Recognition of a NifU N-terminal domain protein by a minibinder

The target is the NIF system FeS cluster assembly NifU N-terminal domain-containing protein from Pseudomonadota.

Target sequence: MKELYQKNLLRLAANAVGDGQMENPDAEETLDNPTCGDRITIQVRVKDGAITDLKHQNRSCMLCQAAASLIGENAMGRELEEIASTRNNLQSMLQGEAVQATSDWKDIEFFNVVASHKSRHHCVLLPFDALIKALEAAKMKA

Starting binder sequence: WRRVLRRIIRSLRRAIRRERVGYIRYNLEYALGLFERARSRAEMREIVELMIEKGYRRYFERFDVN

A model of the two together, with the target as the first chain:
């Protein structure tokens, strides 16, 4: 039986790593999904291409909240290319494809249960897309 | 504890039917799924505590889960 409802995902969302606001971010991006009402804002500070600070605020389903917390746990010090690679690997895993795992991201395996719930894939990916867009904007300002 | 659990489940099902904000309804459905699988008072209490931490206190505050 495939169980979408996992206490690990609820606990990850409740930890809310990175929840908050940042003064004077290098970039800020807000994305939403009008179909389900999810909205997330990502704020970053970047030095030499690497994330030095990250905050997020969201009004979203539990899965989006959990994904934002996953990013909060793992994204510090990483660069745009690695964030984009991780997002694409996660998308491929959700679609049932064999992929090289990004096994050094803490807790990312908790999202394996979402693969069989295609309507929720977007909830998991939205925070990554917002972060990538913010990092692209920060790169253009450099 | 099973009696309190059944009351929580019934209350959540009612709240879900009335909720029009999509992400809120989804989050209540998520909690309902966890409660339907709970096998102890401690599991029930943990789910309640996490949901309260996420801002859903008004759905759970009238139930004694201790």
């Amino acid at each position: 039986m495939k169980e979408l409802y996992q206490k690990n995902l609820l606990r990850l969302a409740a930890n809310a790593v990175g929840d908050g606001q940042m003064e004077n971010p290098d970039a800020e991006e807000t994305l939403d999904n009008p179909t389900c009402g999810d909205r997330i804002t990502i704020q970053v500070r970047v030095k030499d291409g690497a994330i030095t600070d990250l905050k997020h605020q969201n009004r979203s389903c539990m899965l989006c909240q959990a994904a934002a917390s996953l990013i909060g746990e793992n994204a510090m010090g990483r660069e745009l290319e690695e964030i984009a690679s991780t997002r694409n690997n996660l998308q491929s895993m959700l679609q049932g494809e064999a992929v090289q795992a990004t096994s050094d991201w803490k807790d990312i395996e908790f999202f394996n249960v979402v693969a069989s719930h295609k309507s929720r894939h977007h909830c998991v990916l939205l925070p990554f897309d917002a972060l990538i867009k913010a990092l692209e904007a920060a790169k253009m300002k450099a | 504890w099973r009696r309190v659990l059944r009351r929580i489940i019934r209350s959540l099902r009612r709240a879900i039917r009335r909720e029009r904000v999509g992400y809120i309804r989804y989050n209540l459905e998520y909690a309902l799924g966890l409660f339907e699988r709970a096998r102890s008072r401690a599991e029930m209490r943990e789910i309640v505590e996490l949901m309260i931490e996420k801002g859903y206190r008004r759905y759970f505050e009238r139930f004694d889960v201790n």

All structures and binding effects described here are computed predictions, not experimental measurements.

The first trial makes N27L in the starting design, which serves as the parent, the best design so far. The predicted complex appears far less stable. Asn27, on the binder's second helix, hydrogen-bonds to the backbone of target Ser60 and Met62, whereas the leucine variant has no reliable placement. Leucine is similar in size but cannot form those bonds, which suggests that the amide anchors the helix.

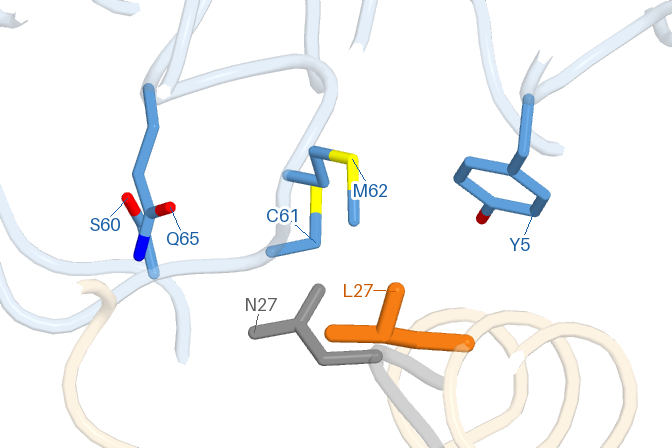
N27L near target Ser60, Cys61 and Met62, with the old side chain gray, the new one orange and target residues blue. Throughout, dashed lines are the polar contacts of just the one model drawn; only those that persist from model to model count as bonds in the text.

Carrying L34V, the binder forms a stronger predicted interaction than the parent. On its second helix, Leu34 lies against target Tyr5, Gln6, Lys7 and Leu10, while the smaller valine keeps only Tyr5 and Lys7. Binder Leu50 newly reaches target Ala14, but other contacts lapse, leaving the gain without a clear explanation. The edit is kept.

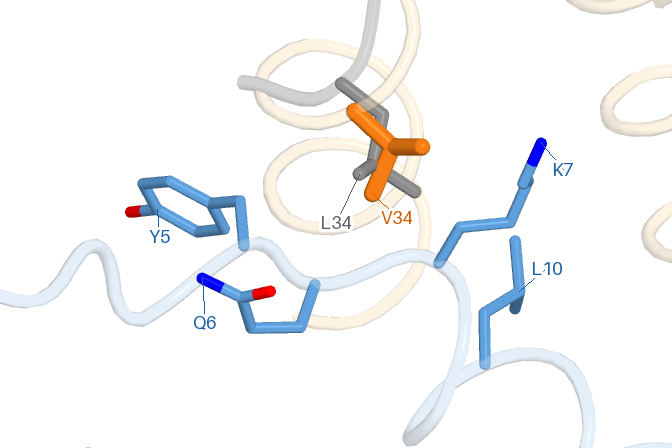
L34V beside target Tyr5, Gln6, Lys7 and Leu10.

The E29P/E46Y form is predicted to grip the target far less tightly and is dropped. No dependable bound structure emerges. Tyrosine cannot replace the salt bridges from Glu46, on the binder's third helix, to target Lys7 and Arg11. Binder Glu29 only grazes target Tyr5, but proline there could distort the second helix, so either edit may be responsible.

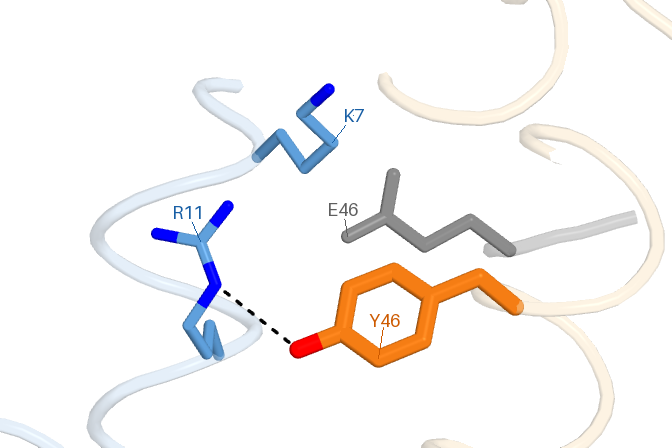
E46Y with target Lys7 and Arg11.

Predicted affinity after L50K/K54Q stands below that of the parent, which is retained. On the binder's third helix, Leu50 covers target Leu10, Arg11 and Ala14, but lysine reaches only Ala14. Binder Gln54 touches target Met62 yet lacks the hydrogen bonds that Lys54 makes to target Gln65 and the Ala13 backbone. Both the nonpolar and the polar losses plausibly contribute.

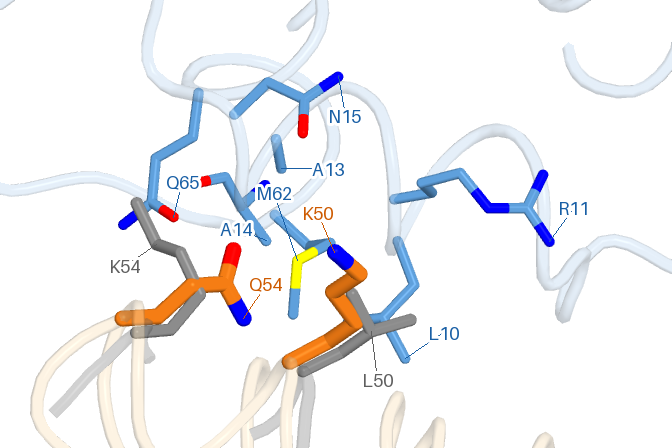
L50K/K54Q near target Leu10, Ala13, Ala14 and Gln65.

With N27T/E46Q, the modelled hold on the target loosens greatly, and the parent stays. The variant cannot be placed with confidence. Threonine is polar but probably too short to reproduce the bonds from binder Asn27 to the target backbone, while neutral glutamine forfeits the salt bridges to target Lys7 and Arg11.

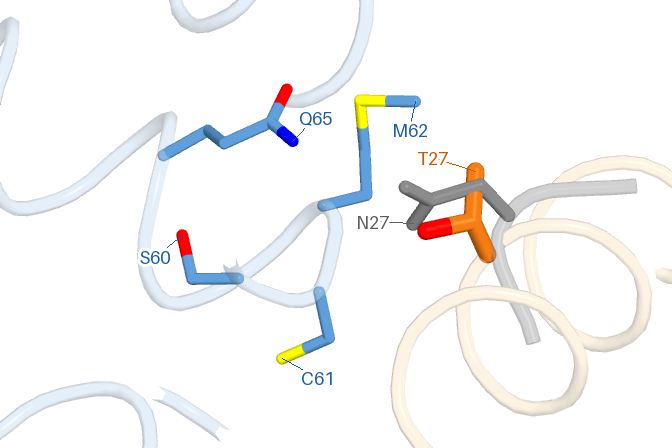
N27T beside target Ser60, Cys61 and Met62.

The predicted consequence of Y23V/Y30G is greatly weakened binding, and the pair is discarded. In the parent's second helix, Tyr23 rests on target Arg59 and Ser60, while Tyr30 lies against target Leu4, Tyr5 and Met62 and hydrogen-bonds to the backbone of Leu4 and Gln6. The variant finds no convincing position, perhaps because both rings are gone and glycine also destabilizes helices.

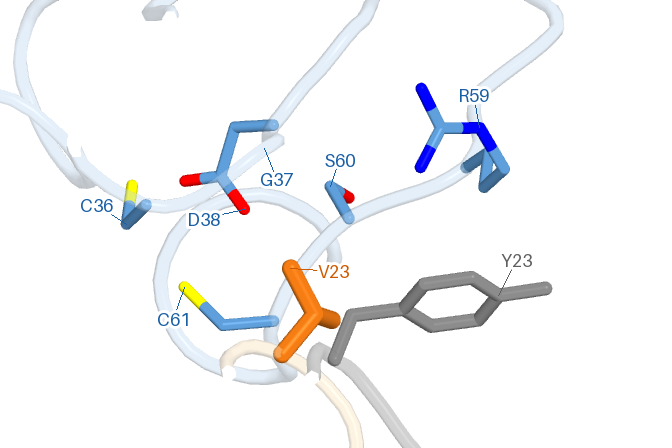
Y23V near target Arg59, Ser60 and Cys61.

Carrying Y26F/K54R, the modelled complex appears far more stable than the parent's. Binder Tyr26, on the second helix, touches target Cys61 and Arg120; phenylalanine adds Leu4 and Leu63, suggesting that a ring without the hydroxyl settles better among these leucines. Binder Arg54 keeps the hydrogen bond to target Gln65 but leaves Ala13. Neither edit can be credited alone, and both are carried forward.

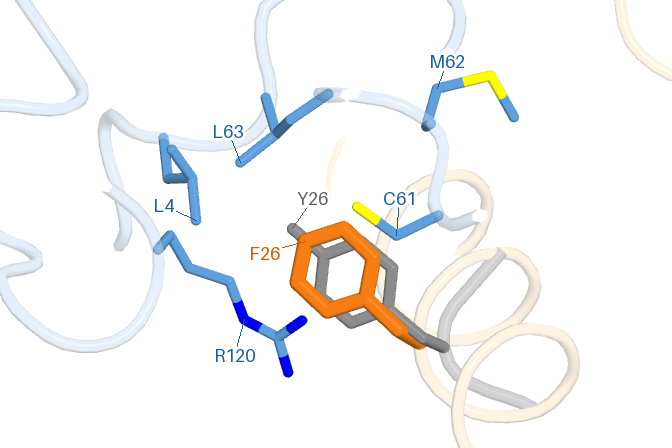
Y26F among target Leu4, Cys61, Leu63 and Arg120.

With Y23Q/R54K, the binder's predicted interaction is weaker than the parent's, and neither edit is kept. Binder Gln23 hydrogen-bonds to target Asp38 and the backbone of Gly37 and Arg59, and binder Lys54 regains target Ala13. However, the aromatic contact with target Arg59 disappears, as does the bond from binder Asn27 to target Ser60. New hydrogen bonds may repay little when they merely replace bonds to water.

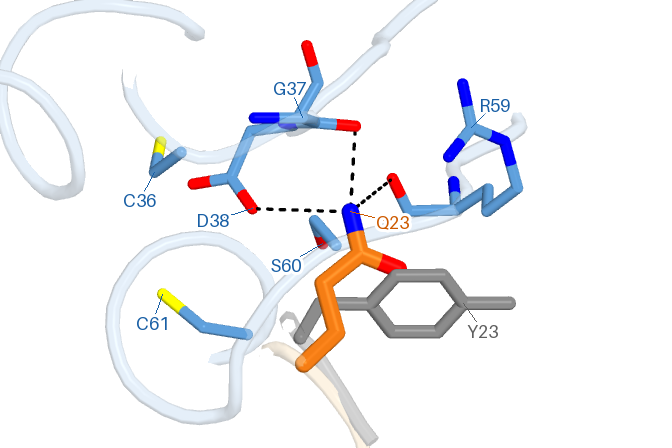
Y23Q with target Gly37, Asp38, Arg59 and Ser60.

The F26N/V34L form is expected to grip far less tightly and is set aside. Binder Asn26 only brushes target Cys36, Cys61 and Arg120, abandoning Leu4 and Leu63. Binder Leu34 trades target Tyr5 for Gln6. The lost nonpolar contact at position 26 seems the likelier cause, although the trial does not isolate it.

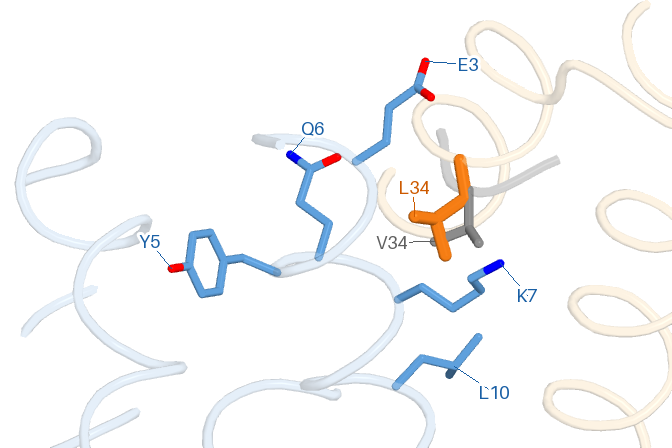
V34L near target Tyr5, Gln6, Lys7 and Leu10.

Computed affinity after W1P/E53K stands above that of the parent, and both edits are adopted. Binder position 1, in a loop, makes no lasting target contact with either side chain. On the third helix, Glu53 skims target Ala14, and lysine skims Asn15 as well. Such marginal contacts do not explain the gain.

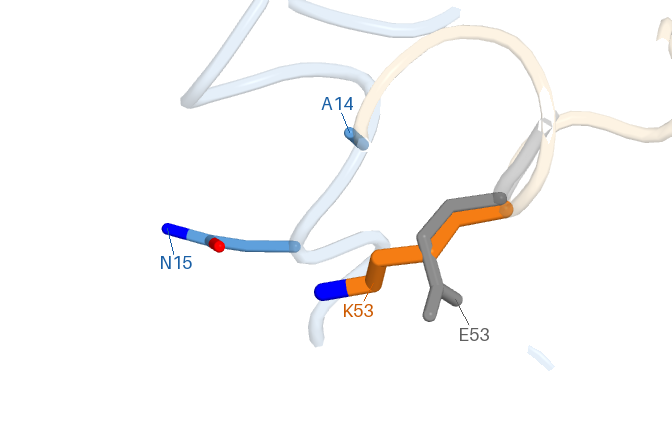
E53K beside target Ala14 and Asn15.

With V34L/F35L/R62K, the predicted hold tightens, making this the new parent. Binder Leu34 adds target Gln6 to the Tyr5, Lys7 and Leu10 that valine touches in the preceding parent. Binder positions 35, in the second helix, and 62, in a loop, have no persistent target contact before or after. Since valine was favored earlier, the preference at 34 may depend on its surroundings, or the other edits may supply the gain.

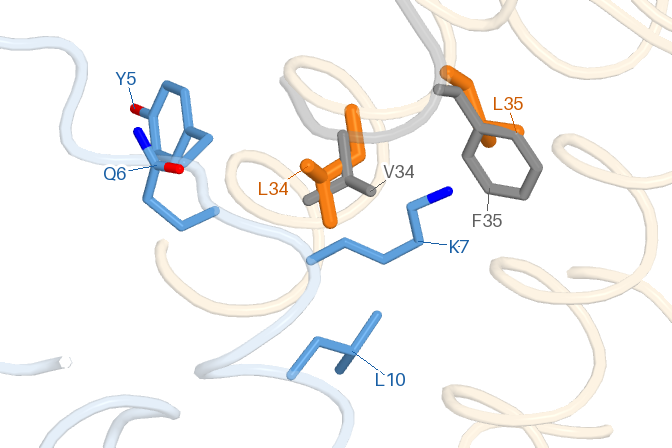
V34L/F35L with target Tyr5, Gln6, Lys7 and Leu10.

The computed consequence of E43K/L50K/R54K is much weaker binding, so the parent stands. In its third helix, Glu43 pairs with target Lys7, Leu50 covers target Leu10, Arg11 and Ala14, and Arg54 now forms a salt bridge with target Asp19. The variant has no trustworthy bound arrangement. Lysines at 43 and 50 would face positive target side chains, making repulsion a reasonable inference.

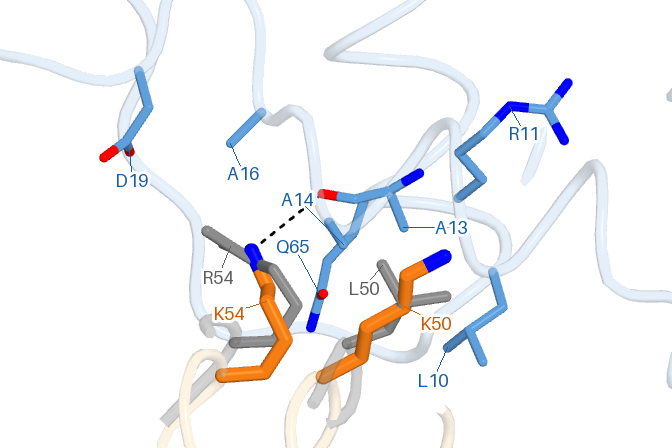
L50K/R54K near target Leu10, Arg11, Ala14 and Asp19.

Carrying Y23H/Y30H/L34T, the predicted complex appears far less stable, and the edits are rejected. Binder His23 keeps the tyrosine's partners, but His30 loses both its contact and its hydrogen bond with target Leu4, and Thr34 gives up target Tyr5 and Leu10. The salt bridge from binder Arg54 to target Asp19 also goes. Smaller, more polar side chains seem to cover this surface poorly.

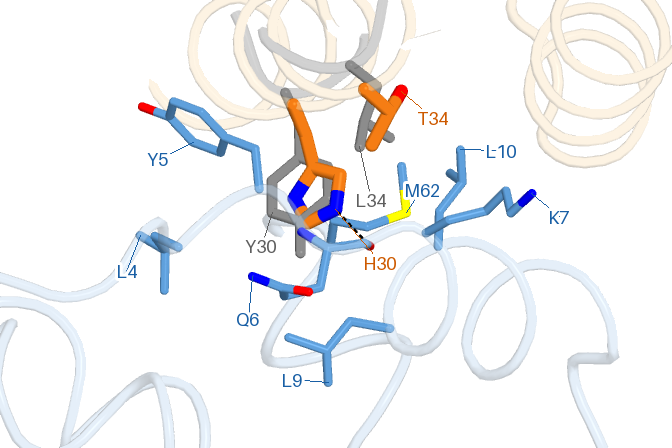
Y30H/L34T beside target Leu4, Tyr5, Gln6 and Leu10.

Bearing N27H/E29Y, the binder forms a far weaker modelled interaction, and the parent remains. Binder His27 touches target Met62 and Gln65 but makes neither of asparagine's backbone hydrogen bonds. Binder Tyr29 settles against target Tyr5 without rescuing the pair. Together with the leucine and threonine variants, this suggests that position 27 needs the particular geometry of asparagine.

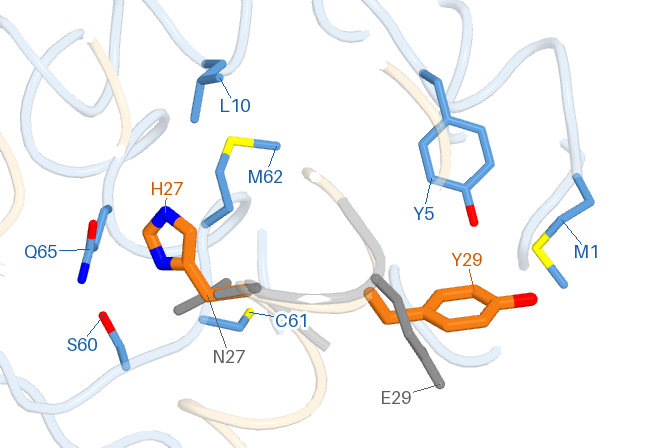
N27H/E29Y with target Tyr5, Ser60, Met62 and Gln65.

The F26L/K53Q form is predicted to grip about as tightly as the parent, which it does not replace. Binder Leu26 keeps target Cys61 and Arg120 but loses Leu4 and Leu63, and binder Gln53 scarcely reaches target Ala14. A new backbone hydrogen bond between binder Tyr23 and target Cys36 may compensate. Reaching the target leucines from position 26 thus appears dispensable here.

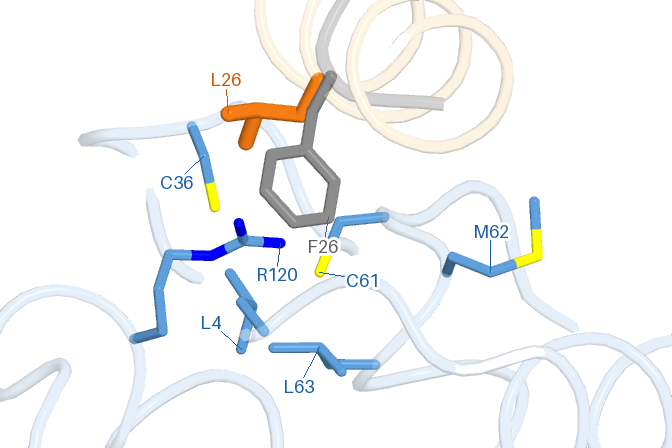
F26L among target Leu4, Cys61, Leu63 and Arg120.

Expected affinity after Y23S/G33M/L34Q falls far below that of the parent, and the edits are dropped. No reliable complex is obtained. Serine removes the binder ring resting on target Arg59, Ser60 and Cys61, and glutamine puts an amide where leucine meets target Tyr5 and Leu10. Methionine adds bulk where binder Gly33 just grazes that tyrosine. Any of these could contribute.

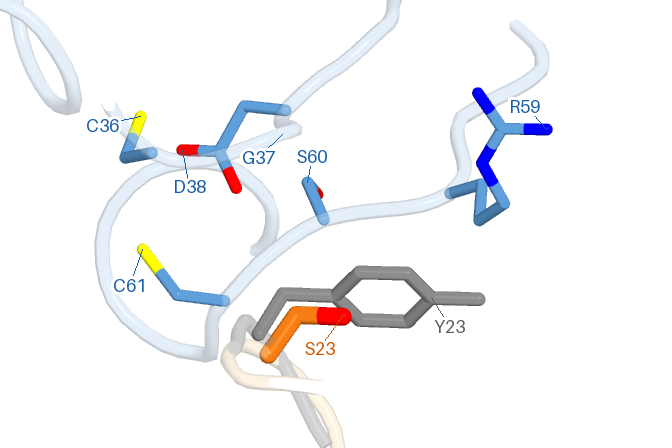
Y23S near target Arg59, Ser60 and Cys61.

With F26N/R54K, the computed hold loosens, and the parent is kept. Binder Asn26 again makes only glancing contacts, missing target Leu4 and Leu63. Binder Lys54 hydrogen-bonds to target Gln65 and the Ala13 backbone but lacks arginine's salt bridge to Asp19. The loss may therefore reflect both poorer packing and the shorter reach of lysine.

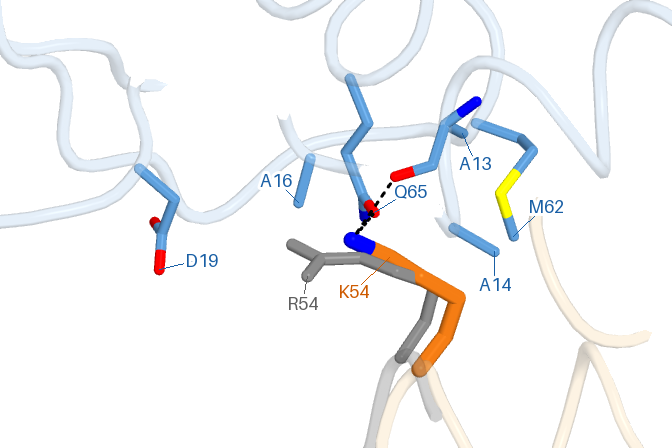
R54K with target Ala13, Ala14, Asp19 and Gln65.

The best design overall is the parent produced by V34L/F35L/R62K. It differs from the start by W1P/Y26F/F35L/E53K/K54R/R62K, position 34 having returned to leucine. It is predicted to bind far better than the start, and its interface is modelled with confidence.

Final binder sequence: PRRVLRRIIRSLRRAIRRERVGYIRFNLEYALGLLERARSRAEMREIVELMIKRGYRRYFEKFDVN

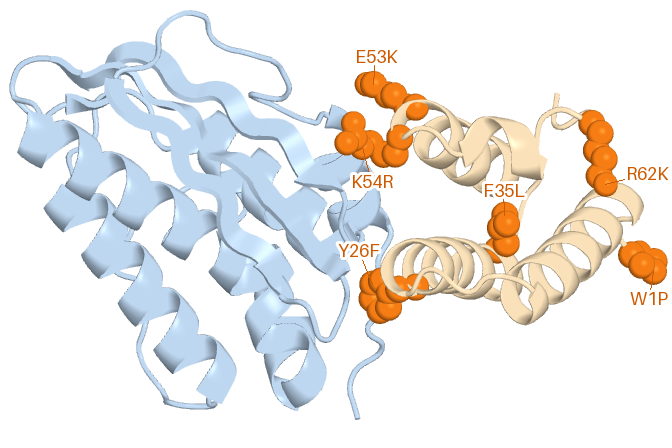
The whole final complex, with the target pale blue, the binder pale orange and side chains that differ from the start as orange spheres.

The predictions favor a binder whose second helix combines broad packing with hydrogen bonds to the target backbone. Binder Asn27 bonds to target Ser60 and Met62, and binder Tyr30 to target Leu4 and Gln6, while binder Tyr23 lays its ring over target Arg59 to Cys61. Position 26 suits a nonpolar side chain against target Cys61 and Arg120, with phenylalanine retained and leucine apparently tolerated. Position 34 suits leucine or valine beside target Tyr5 and Lys7.

On the binder's third helix, the predictions favor glutamates at 43 and 46 facing target Lys7 and, for Glu46, Arg11, along with nonpolar Leu50 and Met51 over target Leu10. Arginine suits position 54, where it reaches target Asp19 and Gln65. The changes to avoid, mostly inferred from combined edits, are replacing binder Asn27, shrinking the tyrosines at 23 and 30, putting polar side chains at 26, 34 or 50, removing the negative charges opposite target Lys7 and Arg11, and introducing proline or glycine in the middle of the second helix.